Interviewer: The target is the UDP-N-acetylglucosamine transferase subunit ALG13.

Target sequence: MRCFVTVGSTEFDALIRVVVERKFLESLKEIGITDLLIQMGKGKIELEKGNHYGININYYRYKDDILQDIAEADLVIGHAGAGTCLEVLRYKKPLVVVVNEELMNNHQWELADRLQELGHIFCTRPNDLAEVIKSPEIFKRRPFAGPDYSNLANIILRHIGIDI

Starting minibinder: MTREERERRARIKRALPILEALHPHLVDIYDNPDRVEPPLSEQEKTMLLMLIGITRERIEDGRDGLEELEEIEAAES

Here is the predicted structure of the unmutated complex.
């Protein structure tokens, strides 16, 4: 199984540091993950590729097509970016969102809270991540996609002054 | 600037004003649910939050991209 960690294009070294620590890598091994791919964005931590504690680690900063990395993952651990959340949920992948308490705005907090409350994701802090991923509940998410957003689209169009 | 950089600038210049005009409407709808008819479902509210986040992210990326391209053009003069 493969885990994909992504911070998008942001700097989130608090997460990157945790995901390369022995405690976390041993937790990945316990749940049957063998491969860890890290998109580190603008992070400044120096990473080493190769096998660490039974996990094959690879990383990159930027890639034109991260959608394949999402599609190939069995678990995604992501920052609270709305685009990242939507793409992972659209691919029906288990998602653990790790909050950056220093940088998240009110709507990002509210989105993460709502997605967790509705059963779509798990939301945690970096220091709790190794324990959270050991819960079998991270693989028992509710599907996100709704069948019809036409009412929302009409409300938006009406609000901007386009009569339908 | 390269052809690719000029094309990127043109795409950003077309998209950014649209996103900047749209984003406050999305926020206003979300923040004023009593003015919305029919009321949004929980799933619709969640999608609206995603749209708010995505448009914000694209605006920030577009502004950063224009700043980078301006620096490149200035360095060529």
């Amino acid at each position: 199984m493969r885990c994909f960690v992504t911070v998008g294009s942001t700097e989130f070294d608090a997460l990157i540091r945790v995901v390369v620590e022995r405690k976390f890598l041993e937790s990945l091994k316990e749940i049957g993950i063998t491969d860890l791919l890290i998109q580190m964005g603008k992070g400044k931590i120096e990473l080493e590729k190769g096998n660490h504690y039974g996990i094959n680690i690879n990383y990159y900063r930027y890639k034109d097509d991260i959608l394949q990395d999402i599609a190939e993952a069995d678990l995604v651990i992501g920052h609270a970016g709305a685009g990242t959340c939507l793409e992972v949920l659209r691919y029906k992948k288990p998602l653990v969102v790790v909050v950056n308490e220093e940088l998240m705005n009110n709507h990002q907090w509210e989105l993460a809270d709502r997605l967790q409350e509705l059963g779509h994701i798990f939301c945690t802090r970096p220091n709790d991540l190794a324990e959270v991923i050991k819960s079998p509940e991270i693989f028992k998410r509710r599907p996100f996609a709704g069948p019809d957003y036409s009412n929302l689209a009409n409300i938006i169009l009406r609000h901007i002054g386009i009569d339908i | 600037m390269t052809r690719e950089e000029r094309e990127r600038r043109a795409r950003i210049k077309r998209a950014l004003p649209i996103l900047e005009a749209l984003h406050p409407h999305l926020v206003d709808i979300y923040d004023n649910p009593d003015r919305v008819e029919p009321p949004l479902s929980e799933q619709e509210k969640t999608m609206l939050l995603m749209l708010i986040g995505i448009t914000r992210e694209r605006i920030e990326d577009g502004r950063d991209g224009l700043e980078e391209l301006e620096e490149i053009e200035a360095a060529e003069s």

Designer: All structures and binding outcomes here are computed predictions rather than measurements.

Interviewer: The first candidate changes the binder's first helix with D28G. Gain, loss or no change?

Designer: No real change is predicted. The aspartate hydrogen-bonds to the target's H159 and rests against it, while glycine only grazes it. That bond seems dispensable, but the starting design stays.

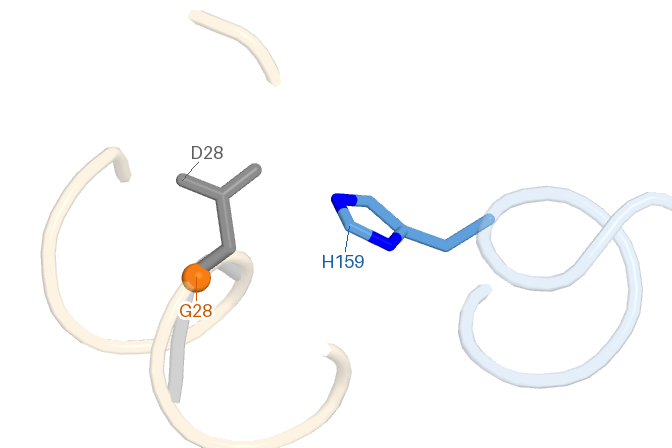
D28G beside the target's H159, with the old side chain gray, the new one orange and target residues blue. Each close-up shows one of several predicted models, with close polar atoms joined by dashes; the discussion ignores those that don't recur across predictions.

Interviewer: Does E37H in the binder's loop, with R56H in its second helix, favour or disfavour binding?

Designer: Neither, by the prediction. Position 37 keeps its backbone hydrogen bond to the target's R158, a bond that needs no particular side chain. Either residue at 56 only brushes the target's N105.

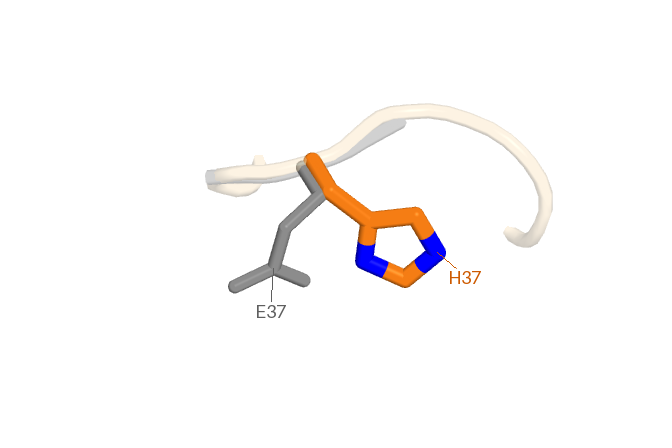
Close-up of E37H, with no target residue near enough to draw.

Interviewer: Claim: I52M, in the second helix, makes a better binder. Agree or disagree?

Designer: Disagree; it's predicted to be about equal. Branched isoleucine and flexible methionine both lie against the target's H107, so either hydrophobic shape appears to serve. The binder's T46 loses contact with the target's L115.

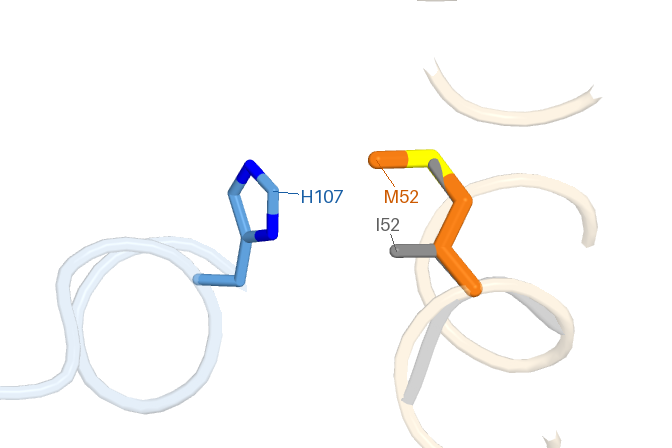
I52M next to the target's H107.

Interviewer: Gain, loss or no change from Y30R in the first helix, plus P38E and P39I in the loop?

Designer: No appreciable change in predicted binding. Position 30 trades a hydrogen bond with the target's E110 for one with H107. Position 38 leaves the target's N151 for I155 and a salt bridge with R158, while 39 stays marginal. The binder's E37 loses its bond to R158, so the gains and losses may cancel.

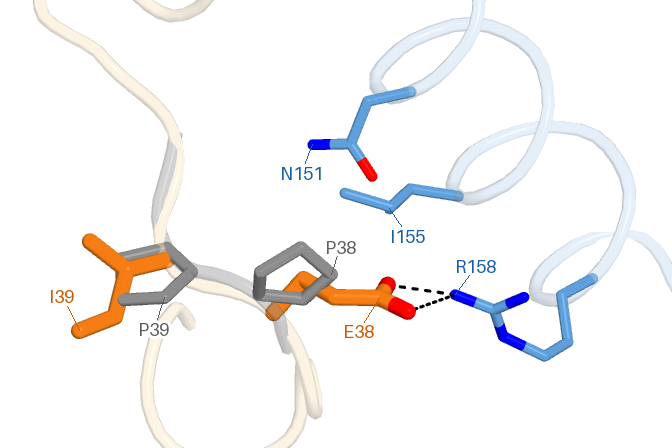
P38E and P39I with the target's N151, I155 and R158.

Interviewer: How does L49Q, in the second helix, bear on binding?

Designer: It has little predicted effect. Leucine touches the target's H107, E110 and L111; the more polar glutamine keeps only L111. The binder's Y30 also lets go of E110, while its R56 gains contact with H107, perhaps compensating. The starting design remains the best so far.

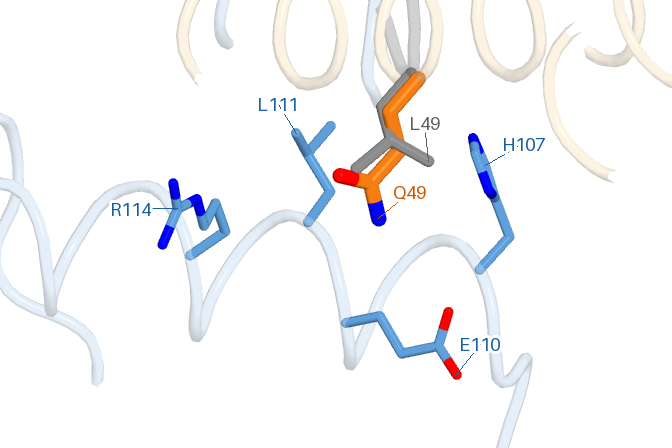
L49Q among the target's H107, E110, L111 and R114.

Interviewer: Suppose I claim that E37Y, M50F and R56H together improve on it. Do you agree?

Designer: Agreed, it's predicted to bind better, and all three changes carry forward. The binder's M50 sits among the target's L86, L111, L115 and F144. Phenylalanine keeps those contacts and adds A82 and C85, plausibly filling this hydrophobic pocket more fully. Positions 37 and 56 behave as before, and the binder's D31 gains a hydrogen bond to the target's H107. The ring is an appealing explanation, but no candidate isolates it.

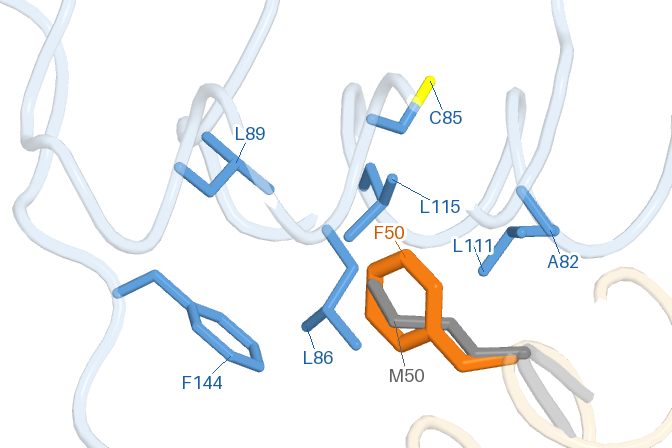
M50F amid the target's A82, C85, L86, L89, L111, L115 and F144.

Interviewer: G53S and E57H lie further along the second helix. Gain, loss or no change?

Designer: A predicted loss. The binder's E57 nestles against the target's G81 and A82 and hydrogen-bonds to the backbone of A82 and G83. A carboxylate suits exposed backbone amides, and histidine finds no lasting contact there. S53 only skims the target's A82 and Q108. The binder's D31, D61 and D64 also lose polar links. I suspect the missing glutamate, though the serine could contribute.

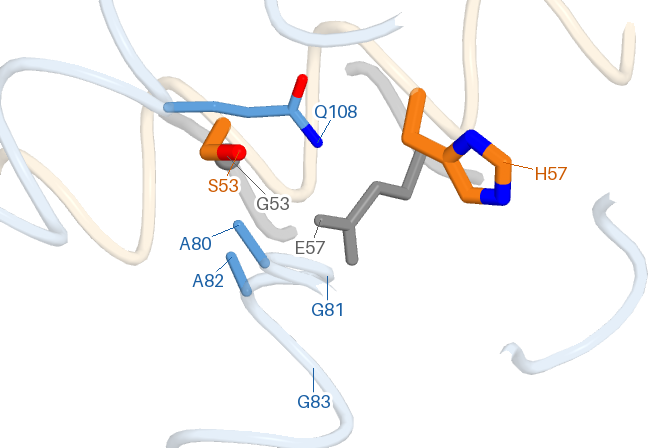
E57H and G53S near the target's A80, G81, A82, G83 and Q108.

Interviewer: Would Y30H with H56F favour or disfavour binding?

Designer: The pair is predicted to favour it, giving a new best design so far. The smaller H30 keeps the hydrogen bond to the target's E110 but gives up tyrosine's contact with H107. F56 now leans on H107, where H56 merely brushed N105. The binder's E42, T46 and L49 also form new interactions with the target's R114. Either change could be responsible.

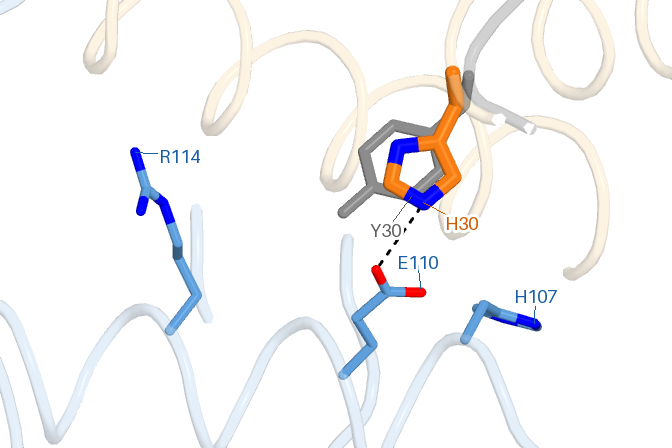
Y30H with the target's H107, E110 and R114.

Interviewer: Claim: I18L in the first helix, with Q43E in the second, is an improvement. Agree or disagree?

Designer: Disagree; the prediction is about level. Neither residue at 18 engages the target, and glutamate at 43 rests on the target's P147 just as glutamine does.

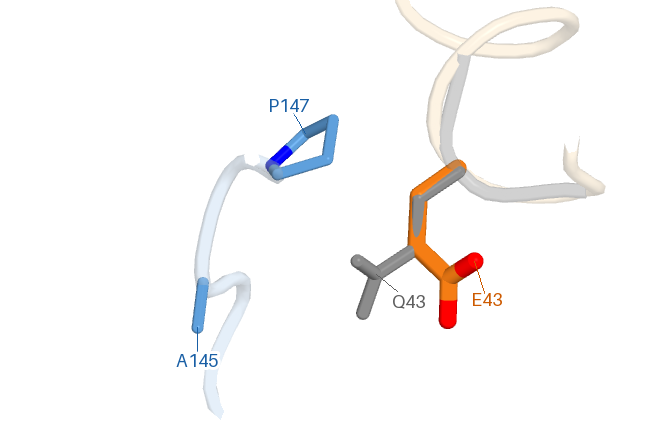
Q43E near the target's A145 and P147.

Interviewer: And Q43E alone: gain, loss or no change?

Designer: No change to speak of in the prediction. Glutamate only skims the target's P147 and Y149 here, and its added charge finds no salt bridge.

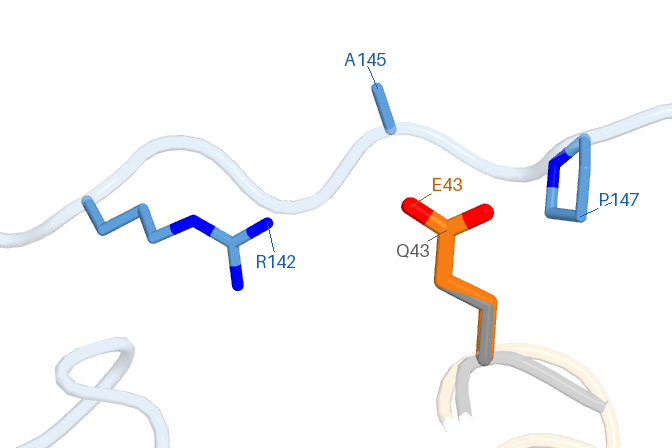
Q43E with the target's R142, A145 and P147.

Interviewer: Does L48V, in the second helix, help or hinder binding?

Designer: It's predicted to help, and it joins the best design so far. Both side chains hardly reach the target's L152, so the local contacts don't explain it. Elsewhere, the binder's P38 and L40 gain the target's I155 and its E44 gains P147, while its H25 and D28 lose contacts with H159. The smaller valine may let the binder settle differently.

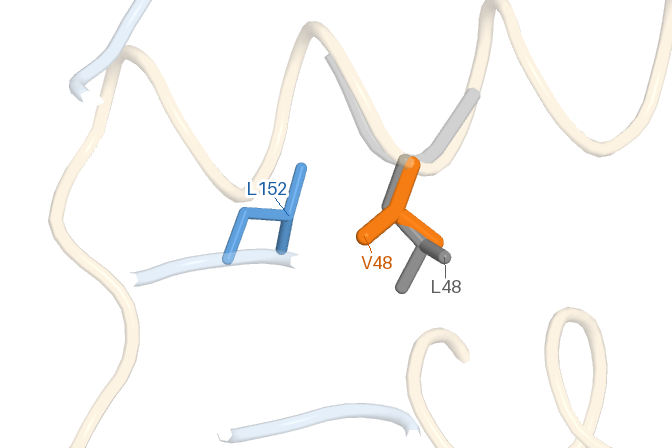
L48V beside the target's L152.

Interviewer: Claim: E44D, M47F and F50W, all in the second helix, make a better binder. Your view?

Designer: Disagree; it's predicted to bind far worse. The shorter D44 keeps the target's L152 but loses P147 and the hydrogen bond to N151. F47 adds the target's L86, and W50 adds A82 and L89. Despite those extra contacts, the larger rings may crowd the pocket, though I can't separate that from shortening 44.

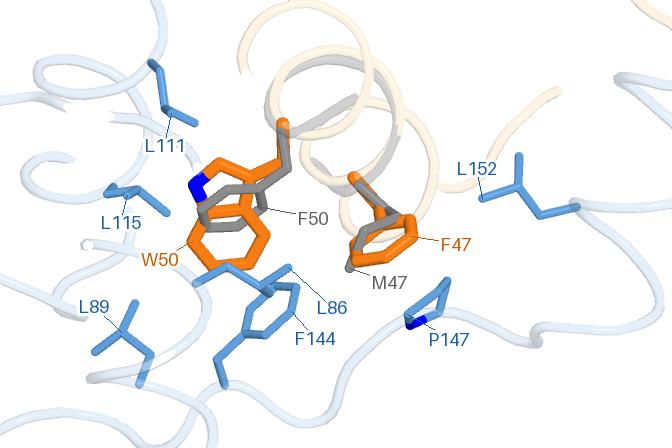
F50W and M47F among the target's L86, L89, L111, L115, F144, P147 and L152.

Interviewer: With V48 now in place, is Q43E a gain, a loss or no change?

Designer: No change is expected. Glutamate lies along the target's G146 as well as P147, but this loop seems indifferent to amide versus acid.

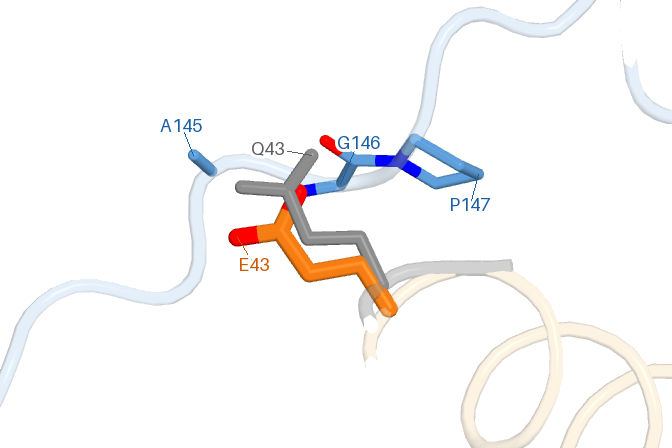
Q43E alongside the target's A145, G146 and P147.

Interviewer: Comment on whether E44V with L49Y favours or disfavours binding.

Designer: It strongly disfavours predicted binding. Valine cannot make glutamate's hydrogen bond to the target's N151, and it loses the snug contact with P147 and L152. Tyrosine at 49 keeps the target's R114 but leaves E110 and L111. Glutamine was tolerated at 49 earlier, so tyrosine's bulk, the loss of E44, or both may be to blame.

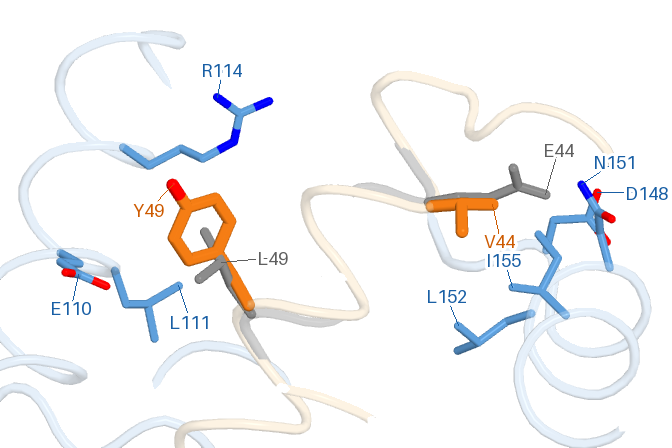
E44V and L49Y with the target's E110, L111, R114, D148, N151, L152 and I155.

Interviewer: Claim: E44D with F50Y beats the best design so far. Agree or disagree?

Designer: Disagree; predicted binding is much worse. D44 does hydrogen-bond to the target's N151 this time, but misses P147 and L152, so that bond alone doesn't rescue the design. Y50 keeps the target's L86 but shifts toward A82 and Y149, leaving C85, L111, L115 and F144. A hydroxyl is costly to bury without a partner, which may explain the shift.

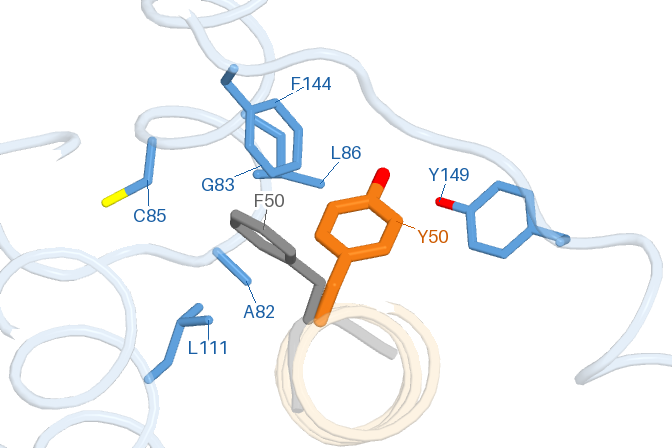
F50Y with the target's A82, G83, C85, L86, L111, F144 and Y149.

Interviewer: Gain, loss or no change from Q43E, F56H and D64A, all in the second helix?

Designer: Essentially no change is predicted. E43 again lies along the target's G146 and P147. F56 only grazes the target in this design, and histidine there hydrogen-bonds to N105. Neither residue at 64 holds a contact. The phenyl ring at 56 therefore looks replaceable.

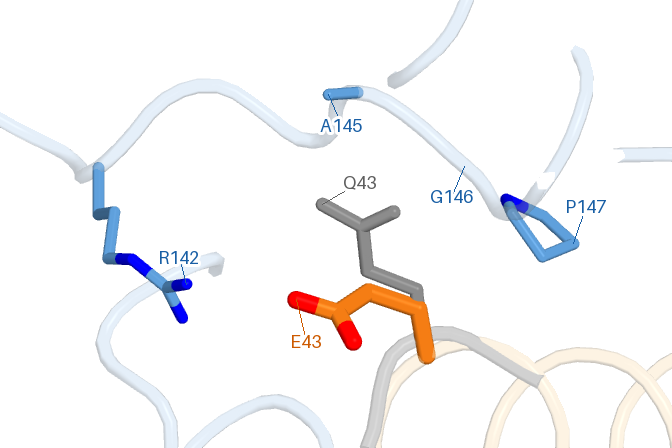
Q43E near the target's R142, A145, G146 and P147.

Interviewer: Do D28S, E44R and L51E together favour or disfavour binding?

Designer: They disfavour it, according to the prediction. S28 keeps the hydrogen bond to the target's H159. R44 reverses the charge and moves to the target's I155, abandoning P147, N151 and L152. In the second helix, L51 hardly reaches the target, whereas E51 hydrogen-bonds to its Y149. Since even glycine was tolerated at 28, I suspect 44 or 51.

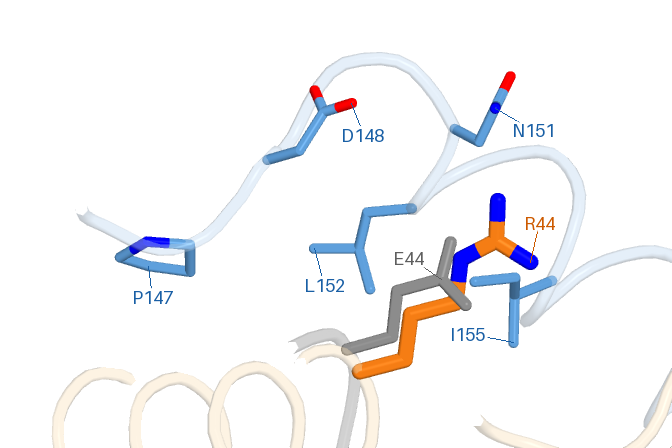
E44R with the target's P147, D148, N151, L152 and I155.

Interviewer: Which design comes out best overall?

Designer: The one carrying Y30H, E37Y, L48V, M50F and R56F. It's predicted to bind far better than the start, with a confidently modelled interface.

Final sequence: MTREERERRARIKRALPILEALHPHLVDIHDNPDRVYPPLSEQEKTMVLFLIGITFERIEDGRDGLEELEEIEAAES

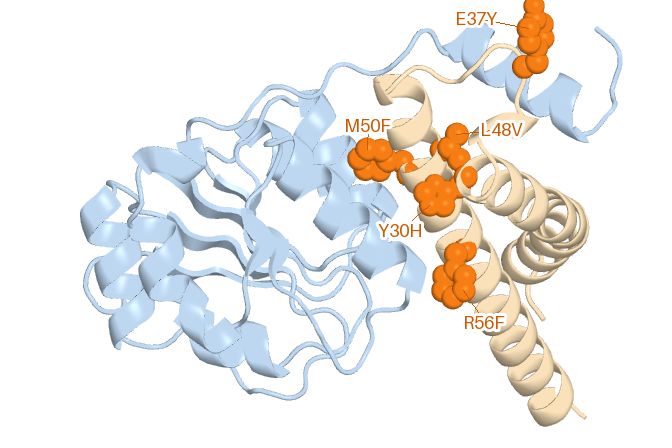
The final complex, with the target pale blue, the binder pale orange and side chains that differ from the start as orange spheres.

Interviewer: What does this target want from a binder?

Designer: The predictions favour a hydrophobic core on the second helix. Phenylalanine at 50 fits among the target's C85, L86, L111, L115 and F144, with methionine at 47 against F144, P147, Y149 and L152. Leucine at 49 covers the target's L111, and valine is preferred to leucine at 48.

Around that core, they favour glutamate at 44 for the target's P147, N151 and L152, and at 57 for the backbone of A82 and G83. The best design also pairs its E42 with the target's R114 and its H30 with E110, while its L26 and I29 cover I156. Positions 28, 43, 52 and 56 look more forgiving.

The predictions argue against replacing E44 or E57, putting larger rings at 47, 49 or 50, and bringing a hydroxyl into the pocket. Each of those changes came with others, so these cautions remain inferences.